# Mutations in a nanobody against CopC

The target was the copper resistance protein CopC from Pseudomonas: MAIVGLMIGLMIGRLTTPEPLELQQVEPAADGLVVWFNDEPKLHGEHIDGTVALLFDAQGKAANGQLKVNGKDVNWRIRKTDAGLLLNLVAARPLRGEWSGAEVDGRWRLEIHLQEQ

The starting nanobody, numbered sequentially along its chain, was: QVQLVESGGGSVQAGGSLRLSCVASGDTDSIEVLGWFRQAPGKEREGVAALFTEDGVTYYADSVKGRFTVSLDNAKNTVYLQMNSLKPEDTALYYCAAAVKEVWNPFAAEEYNYWGQGTQVTVSA

The two are predicted to dock like this:
């Protein structure tokens, strides 16, 4: 009786505790990035000093990489901050970005499209 | 306060190599980004390379990528710029810079709080 009650309590606890919102994957694209989350995060995006900055209300691991826009390198960097998960896109020339997201197969897919200014 | 002292500049022929050093002293634990800038006569100062101390991520200007390497020796509080395959257009006064605050654009000189005196690099044809 006590063992069965504990197992039911543990199962109920897992069912009622939402999964943390997490960055799952970052994919380079022809003109930017595709970023995957397990659900739609709150996000705030800005253009700051010729960079593109996206702050996500999400958890995730630090990561970085490169992509090309018009044959020139763009660096992307993800780091954890007190305010959330920060993605910053930087090139030697000023960038502008546009982003849009949609639910795909039970996950959130964010497309980020970059161009030089 | 942070003090930065560059060394290692000099004259080389095209195709040669140089290694610049920048020794940081003072409140070095506060440094978030170390950057290398250069200024050629009659031109604006430009960012060359940068290194974020937290995660070791590096940035390079397109004109030097593949030829220059920035690195940090934490034990010596020294940032290096290894410059290979030098070209006459690399001729400039090279500056080390440090930022002690959040940096959005590591190529923007305005984001750096402390600057060295500069070391001259001259590349002849």
């Amino acid at each position: 009786m006590a063992i069965v009650g504990l197992m039911i309590g543990l199962m109920i606890g897992r069912l009622t505790t939402p999964e943390p919102l997490e960055l799952q994957q970052v994919e380079p694209a022809a003109d930017g990035l595709v970023v995957w989350f397990n659900d739609e995060p709150k996000l705030h995006g800005e253009h700051i000093d010729g960079t593109v900055a996206l702050l996500f209300d999400a958890q995730g691991k630090a990561a970085n990489g490169q992509l090309k826009v018009n044959g020139k390198d763009v660096n992307w960097r993800i780091r954890k901050t007190d305010a959330g998960l920060l993605l910053n896109l930087v090139a030697a020339r000023p960038l502008r970005g546009e982003w849009s997201g949609a639910e795909v197969d039970g996950r959130w897919r964010l497309e980020i499209h970059l161009q030089e200014q | 306060q942070v003090q930065l002292v560059e060394s290692g500049g000099g004259s080389v022929q095209a195709g040669g190599s140089l290694r610049l050093s920048c020794v940081a002293s003072g409140d070095t634990d506060s440094i978030e980004v170390l950057g290398w800038f250069r200024q050629a006569p009659g031109k604006e100062r430009e960012g060359v390379a940068a290194l974020f101390t937290e995660d070791g991520v590096t940035y390079y200007a397109d004109s030097v990528k593949g030829r220059f390497t920035v690195s940090l020796d934490n034990a010596k509080n020294t940032v290096y710029l290894q410059m290979n395959s030098l070209k006459p257009e690399d001729t400039a006064l090279y500056y080390c810079a440090a930022a002690v605050k959040e940096v959005w654009n590591p190529f923007a000189a305005e984001e750096y709080n402390y600057w060295g005196q500069g070391t001259q690099v001259t590349v002849s044809a």

Every structure and binding outcome here was predicted by computation, and none was measured.

## Asp29Ser

Asp29Ser left the modelled interaction essentially unchanged. Neither side chain made a lasting contact with CopC from this CDR1 position, so the charge probably mattered little. The starting nanobody remained the working design.

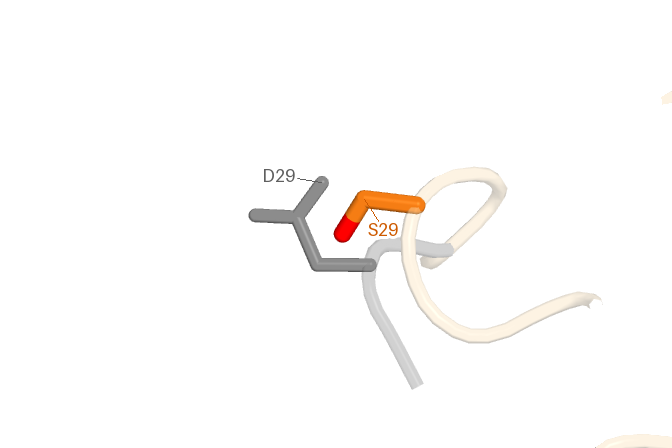
Asp29Ser, with the old side chain gray and the new one orange; target residues, blue in other close-ups, are too distant to appear. These views use one predicted model apiece and draw its polar contacts as dashes; only those that persist from model to model count as bonds in the text.

## Tyr59Gly

Tyr59Gly was strongly disfavored by the calculation. The CDR2 tyrosine had rested against CopC's Asn75 and Val90, and without it the nanobody could not be placed reliably. Glycine removed the whole side chain, which suggested that this packing was important.

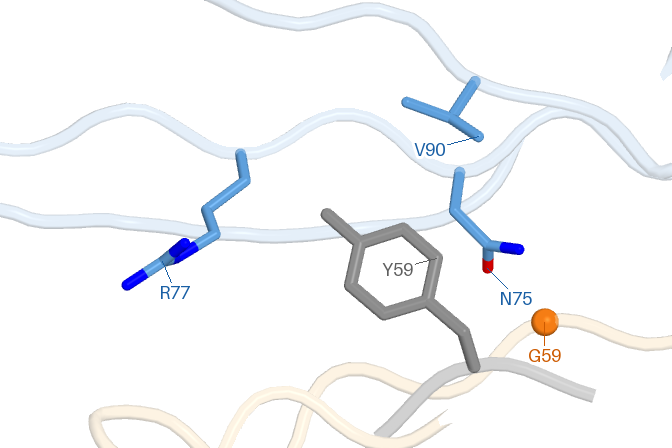
Tyr59Gly with target residues Asn75, Arg77 and Val90.

## Asp55Thr

With Asp55Thr, the modelled interaction became much weaker. Asp55 in CDR2 had formed a salt bridge with the target's Arg77, whereas the mutant had no well-defined binding mode. A neutral threonine presumably could not replace that charge pairing.

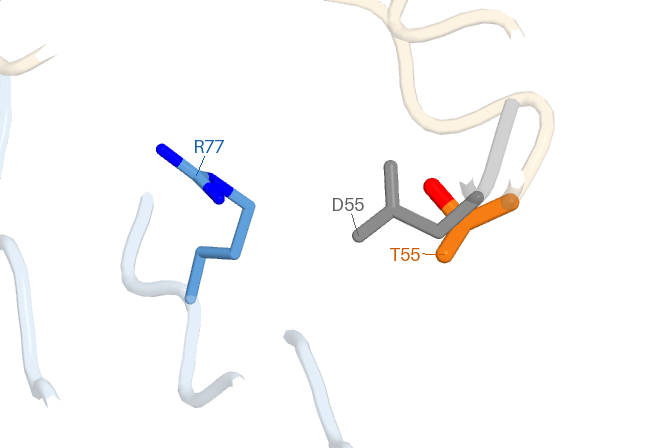
Asp55Thr beside target Arg77.

## Val57Pro

Val57Pro was expected to bind about as well as the working design and was not kept. Valine had packed against CopC's Asn64 and Arg77. Proline retained only the Asn64 contact, but the backbone of the nanobody's Thr58 gained a hydrogen bond to target Asn75, perhaps offsetting the loss.

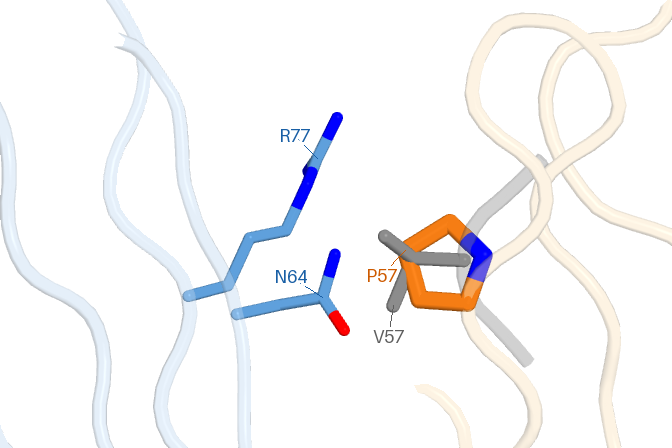
Val57Pro with target residues Asn64 and Arg77.

## Glu102Val

The Glu102Val mutant was expected to be a weaker binder. The CDR3 glutamate had made a salt bridge with CopC's Arg79, while valine found no steady partner. This arginine, too, appeared to be best met by an acid.

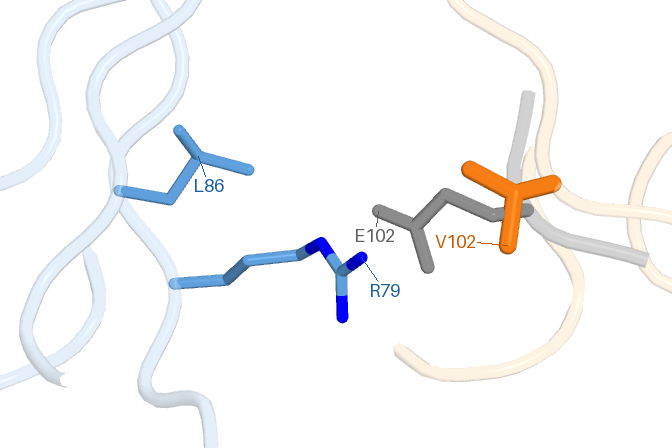
Glu102Val with target residues Arg79 and Leu86.

## Val57Thr

The calculation heavily disfavored Val57Thr. Valine's packing against target Asn64 and Arg77 gave way to an uncertain placement of the nanobody. Threonine has nearly the same shape but exchanges a methyl for a hydroxyl. Since proline had been tolerated, the site seemed to need a nonpolar side chain.

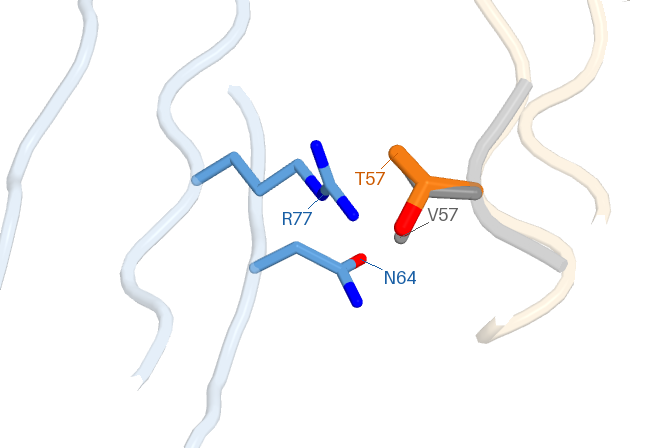
Val57Thr beside Asn64 and Arg77 of the target.

## Tyr59Arg + Glu111Asp

Together, Tyr59Arg + Glu111Asp made the modelled interaction far weaker, and no reliable complex emerged. The first mutation replaced the ring lying against CopC's Asn75 and Val90 with a flexible, charged side chain. The second preserved a negative charge at a position that had been close to target Asp49. Losing the tyrosine was a plausible cause, although the two effects could not be separated.

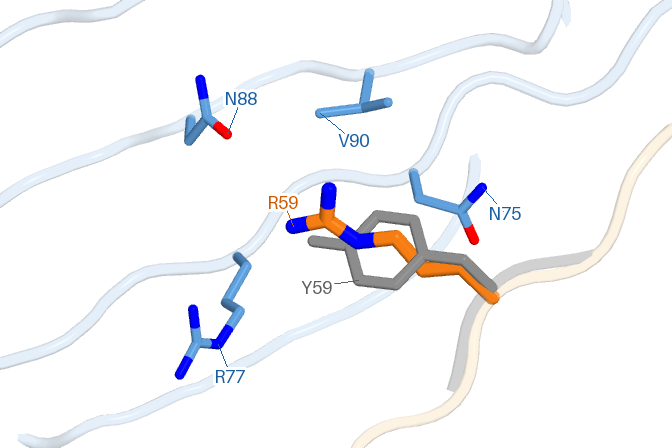
Tyr59Arg, laid onto the earlier design's pose, with target Asn75, Arg77, Asn88 and Val90.

## Tyr59Ala

Tyr59Ala was predicted to bind much more weakly, and its position on CopC was unresolved. A methyl group was probably too small to cover target Asn75 and Val90 as the ring had. Because alanine lacks glycine's unusual flexibility, the missing side chain was the simpler explanation for both mutants.

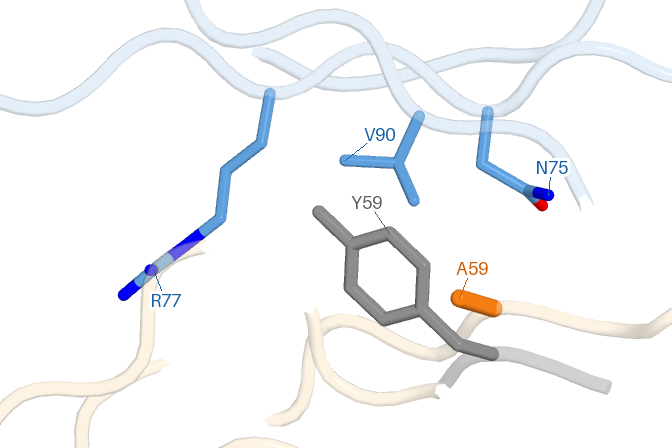
Tyr59Ala with target residues Asn75, Arg77 and Val90.

## Thr58Gln + Glu111Lys

Thr58Gln + Glu111Lys strengthened the modelled interaction, and this mutant became the working design. Position 58 only grazed CopC's Asn75 before and after. At position 111 in CDR3, however, an acid close to the target's Asp49 became a lysine that formed a salt bridge with it. Turning repulsion into attraction was the likelier source of the gain, though neither mutation was tested alone.

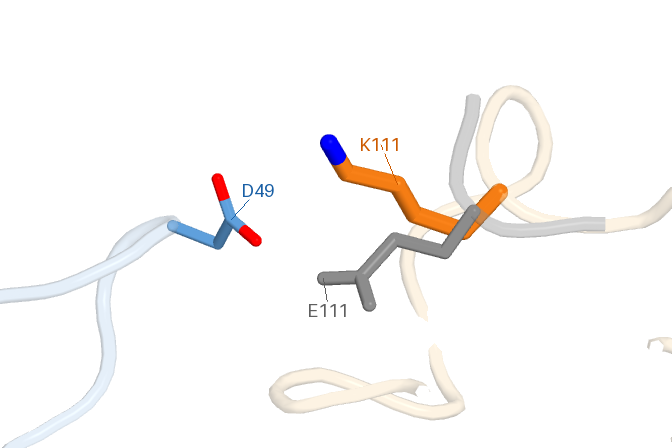
Glu111Lys beside target Asp49.

## Gln58Trp + Tyr59Phe

Gln58Trp + Tyr59Phe was disfavored relative to the new working design. Tryptophan, like glutamine, merely brushed target Asn75, and phenylalanine kept the packing against Asn75 and Val90. The contacts therefore did not explain the loss, which might have come from the missing hydroxyl, the added bulk or both.

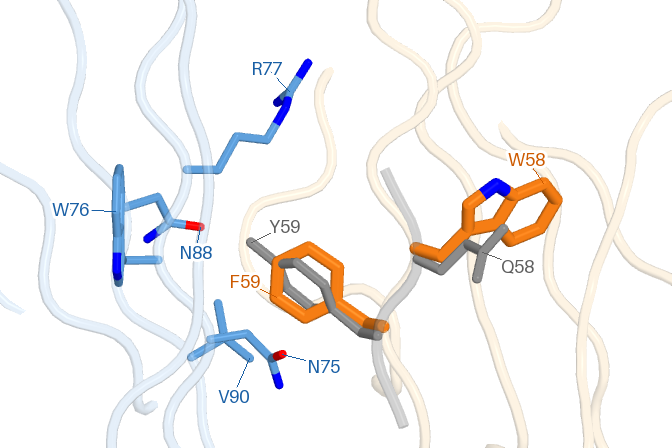
Gln58Trp + Tyr59Phe with target Asn75, Trp76, Arg77, Asn88 and Val90.

## Trp104Leu

Trp104Leu was expected to be a stronger binder and was carried forward. The CDR3 tryptophan had packed against Ile48, Ala53 and Leu86 on the target's strands. Leucine kept Ile48 and exchanged the others for Asn88. Elsewhere, the nanobody's Glu102 now packed against target Arg79, and its Lys111 against target Asp49. The smaller hydrophobic side chain may have let the loop settle closer to its charged partners.

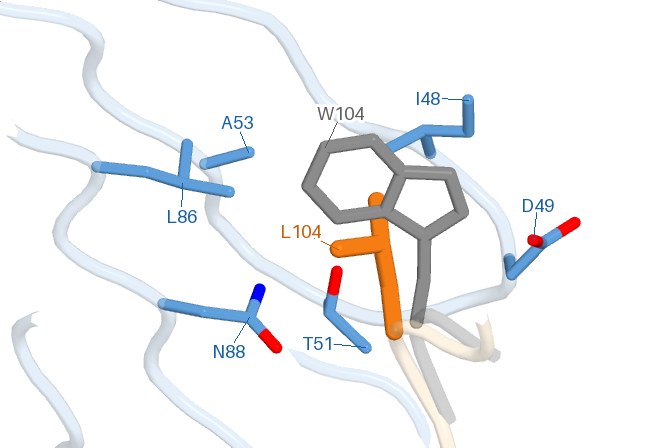
Trp104Leu among target residues Ile48, Asp49, Thr51, Ala53, Leu86 and Asn88.

## Val33Ala

Val33Ala weakened the modelled interaction. Neither residue at this CDR1 position touched CopC consistently, so the effect was probably indirect. In the nanobody framework, Asp62 shifted from target Asp73 toward Ala92, escaping a like charge but losing a backbone hydrogen bond, and Lys65 lost its hydrogen bond to target Gln66. The nanobody's Glu110 also came near target Asp49. Valine may have helped support the binding surface from behind.

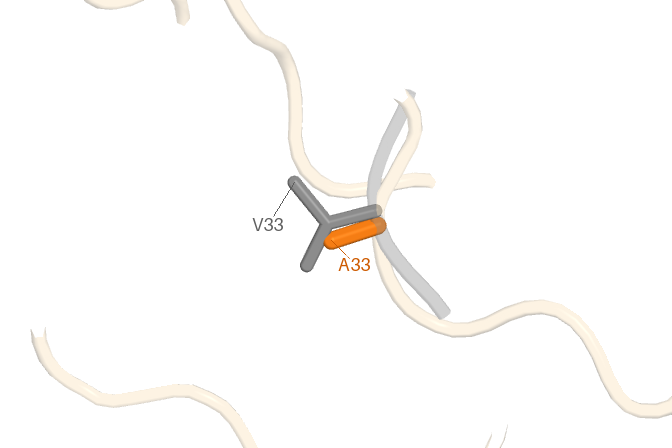
Val33Ala, with no target residue near enough to be drawn.

## Tyr59Asp + Lys111Arg

A far weaker binder was expected from Tyr59Asp + Lys111Arg. Aspartate touched CopC's Asn75 and hydrogen-bonded to it, but did not reach Val90, which also lost contact with the nanobody's Phe107. Arginine kept the salt bridge to target Asp49 without lysine's packing. In addition, the nanobody's Glu110 approached that aspartate, and its Asp62 lost the hydrogen bond to the target's Asp73 backbone. The result fitted a need for a ring at position 59, though arginine may have contributed.

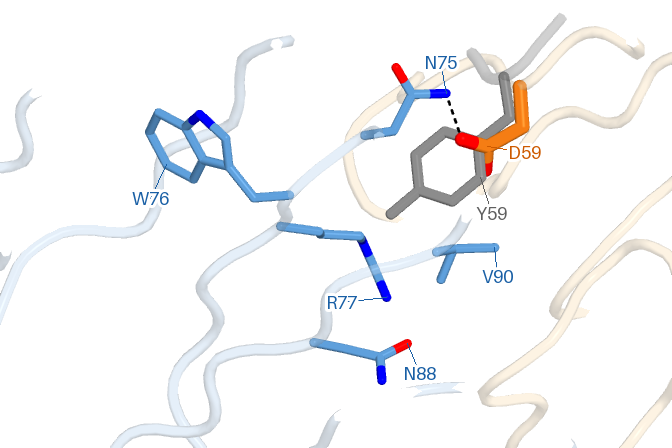
Tyr59Asp with target Asn75, Trp76, Arg77, Asn88 and Val90.

## Ala108Lys

The calculation favored Ala108Lys, and it joined the working design. Alanine had made no stable contact from this CDR3 position, whereas lysine packed against CopC's Asp49. It formed no salt bridge of its own, but its longer reach and an extra positive charge near that acidic loop plausibly both helped.

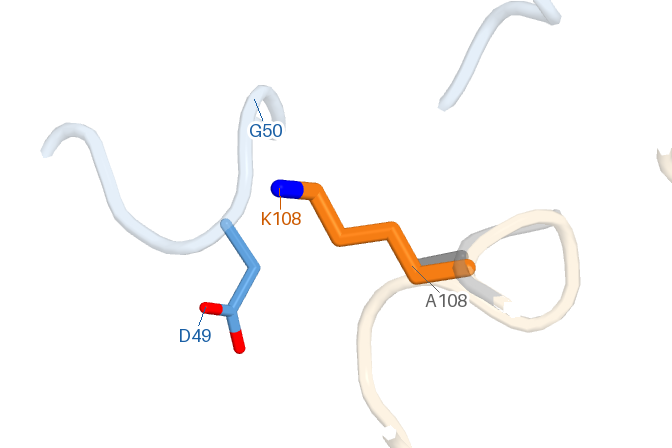
Ala108Lys with target residues Asp49 and Gly50.

## Asp55Glu + Asn105Ile

The modelled interaction weakened sharply with Asp55Glu + Asn105Ile, leaving no dependable pose. Asp55 had paired with target Arg77, while Asn105 had hydrogen-bonded to the backbone of target Asp49 and packed against Thr51. Glutamate kept the charge but lengthened the side chain, and isoleucine's side chain could not make the hydrogen bond. Either change could have been responsible.

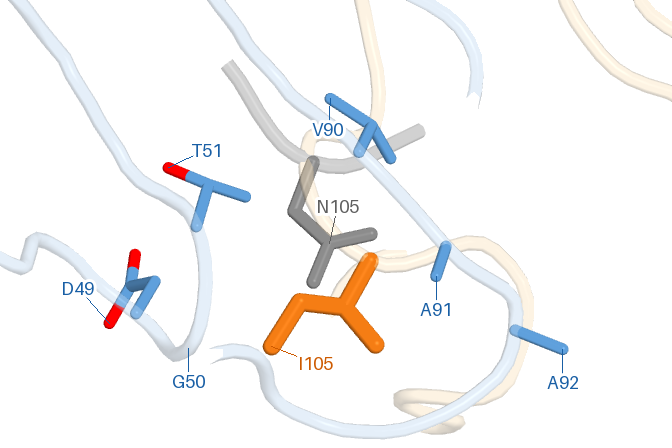
Asn105Ile with target Asp49, Gly50, Thr51, Val90, Ala91 and Ala92.

## Pro106Gly + Lys111Glu

Pro106Gly + Lys111Glu was strongly disfavored by the calculation, and no convincing complex was found. Lys111 had packed against CopC's Asp49 and formed a salt bridge with it, so glutamate probably restored the repulsion. Pro106 had only light contact with target Val90 by this stage, but glycine may have loosened CDR3. The share of each mutation remained unknown.

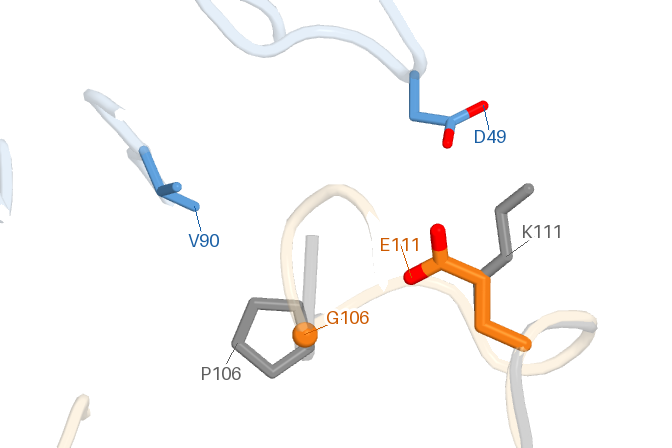
Pro106Gly + Lys111Glu, laid onto the earlier design's pose, with target Asp49 and Val90.

## Thr58Gln + Trp104Leu + Ala108Lys + Glu111Lys

The best design overall carried these four mutations. It had a confidently modelled interface and was expected to be a much stronger binder than the starting nanobody.

Its sequence was: QVQLVESGGGSVQAGGSLRLSCVASGDTDSIEVLGWFRQAPGKEREGVAALFTEDGVQYYADSVKGRFTVSLDNAKNTVYLQMNSLKPEDTALYYCAAAVKEVLNPFKAEKYNYWGQGTQVTVSA

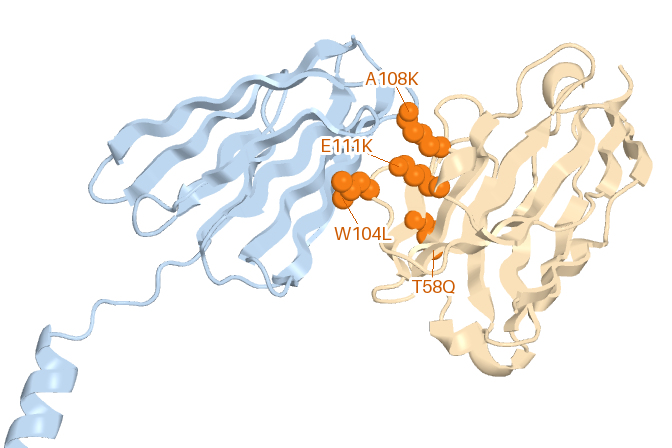
The whole final complex, with the target pale blue, the nanobody pale orange and the side chains that differ from the start as orange spheres.

The predictions favored a binder that matched CopC's charges locally: acids at nanobody positions 55 and 102 facing target Arg77 and Arg79, and lysines at 108 and 111 facing target Asp49. For packing, they favored tyrosine at 59 against target Asn75 and Val90, a small nonpolar residue at 57, and leucine over tryptophan at 104 against target Ile48.

The final interface also retained the nanobody's Phe52 against target Arg77, its Phe107 against target Val90 through Ala92, its Asn105 at the target's Asp49 backbone, and its framework Asp62 and Lys65 around target Asp73, although none of these was mutated alone. The calculations argued against removing the ring at 59, adding polarity at 57, neutralizing the acids at 55 or 102, placing an acid at 111, or trimming Val33, even though it lay outside the contact surface.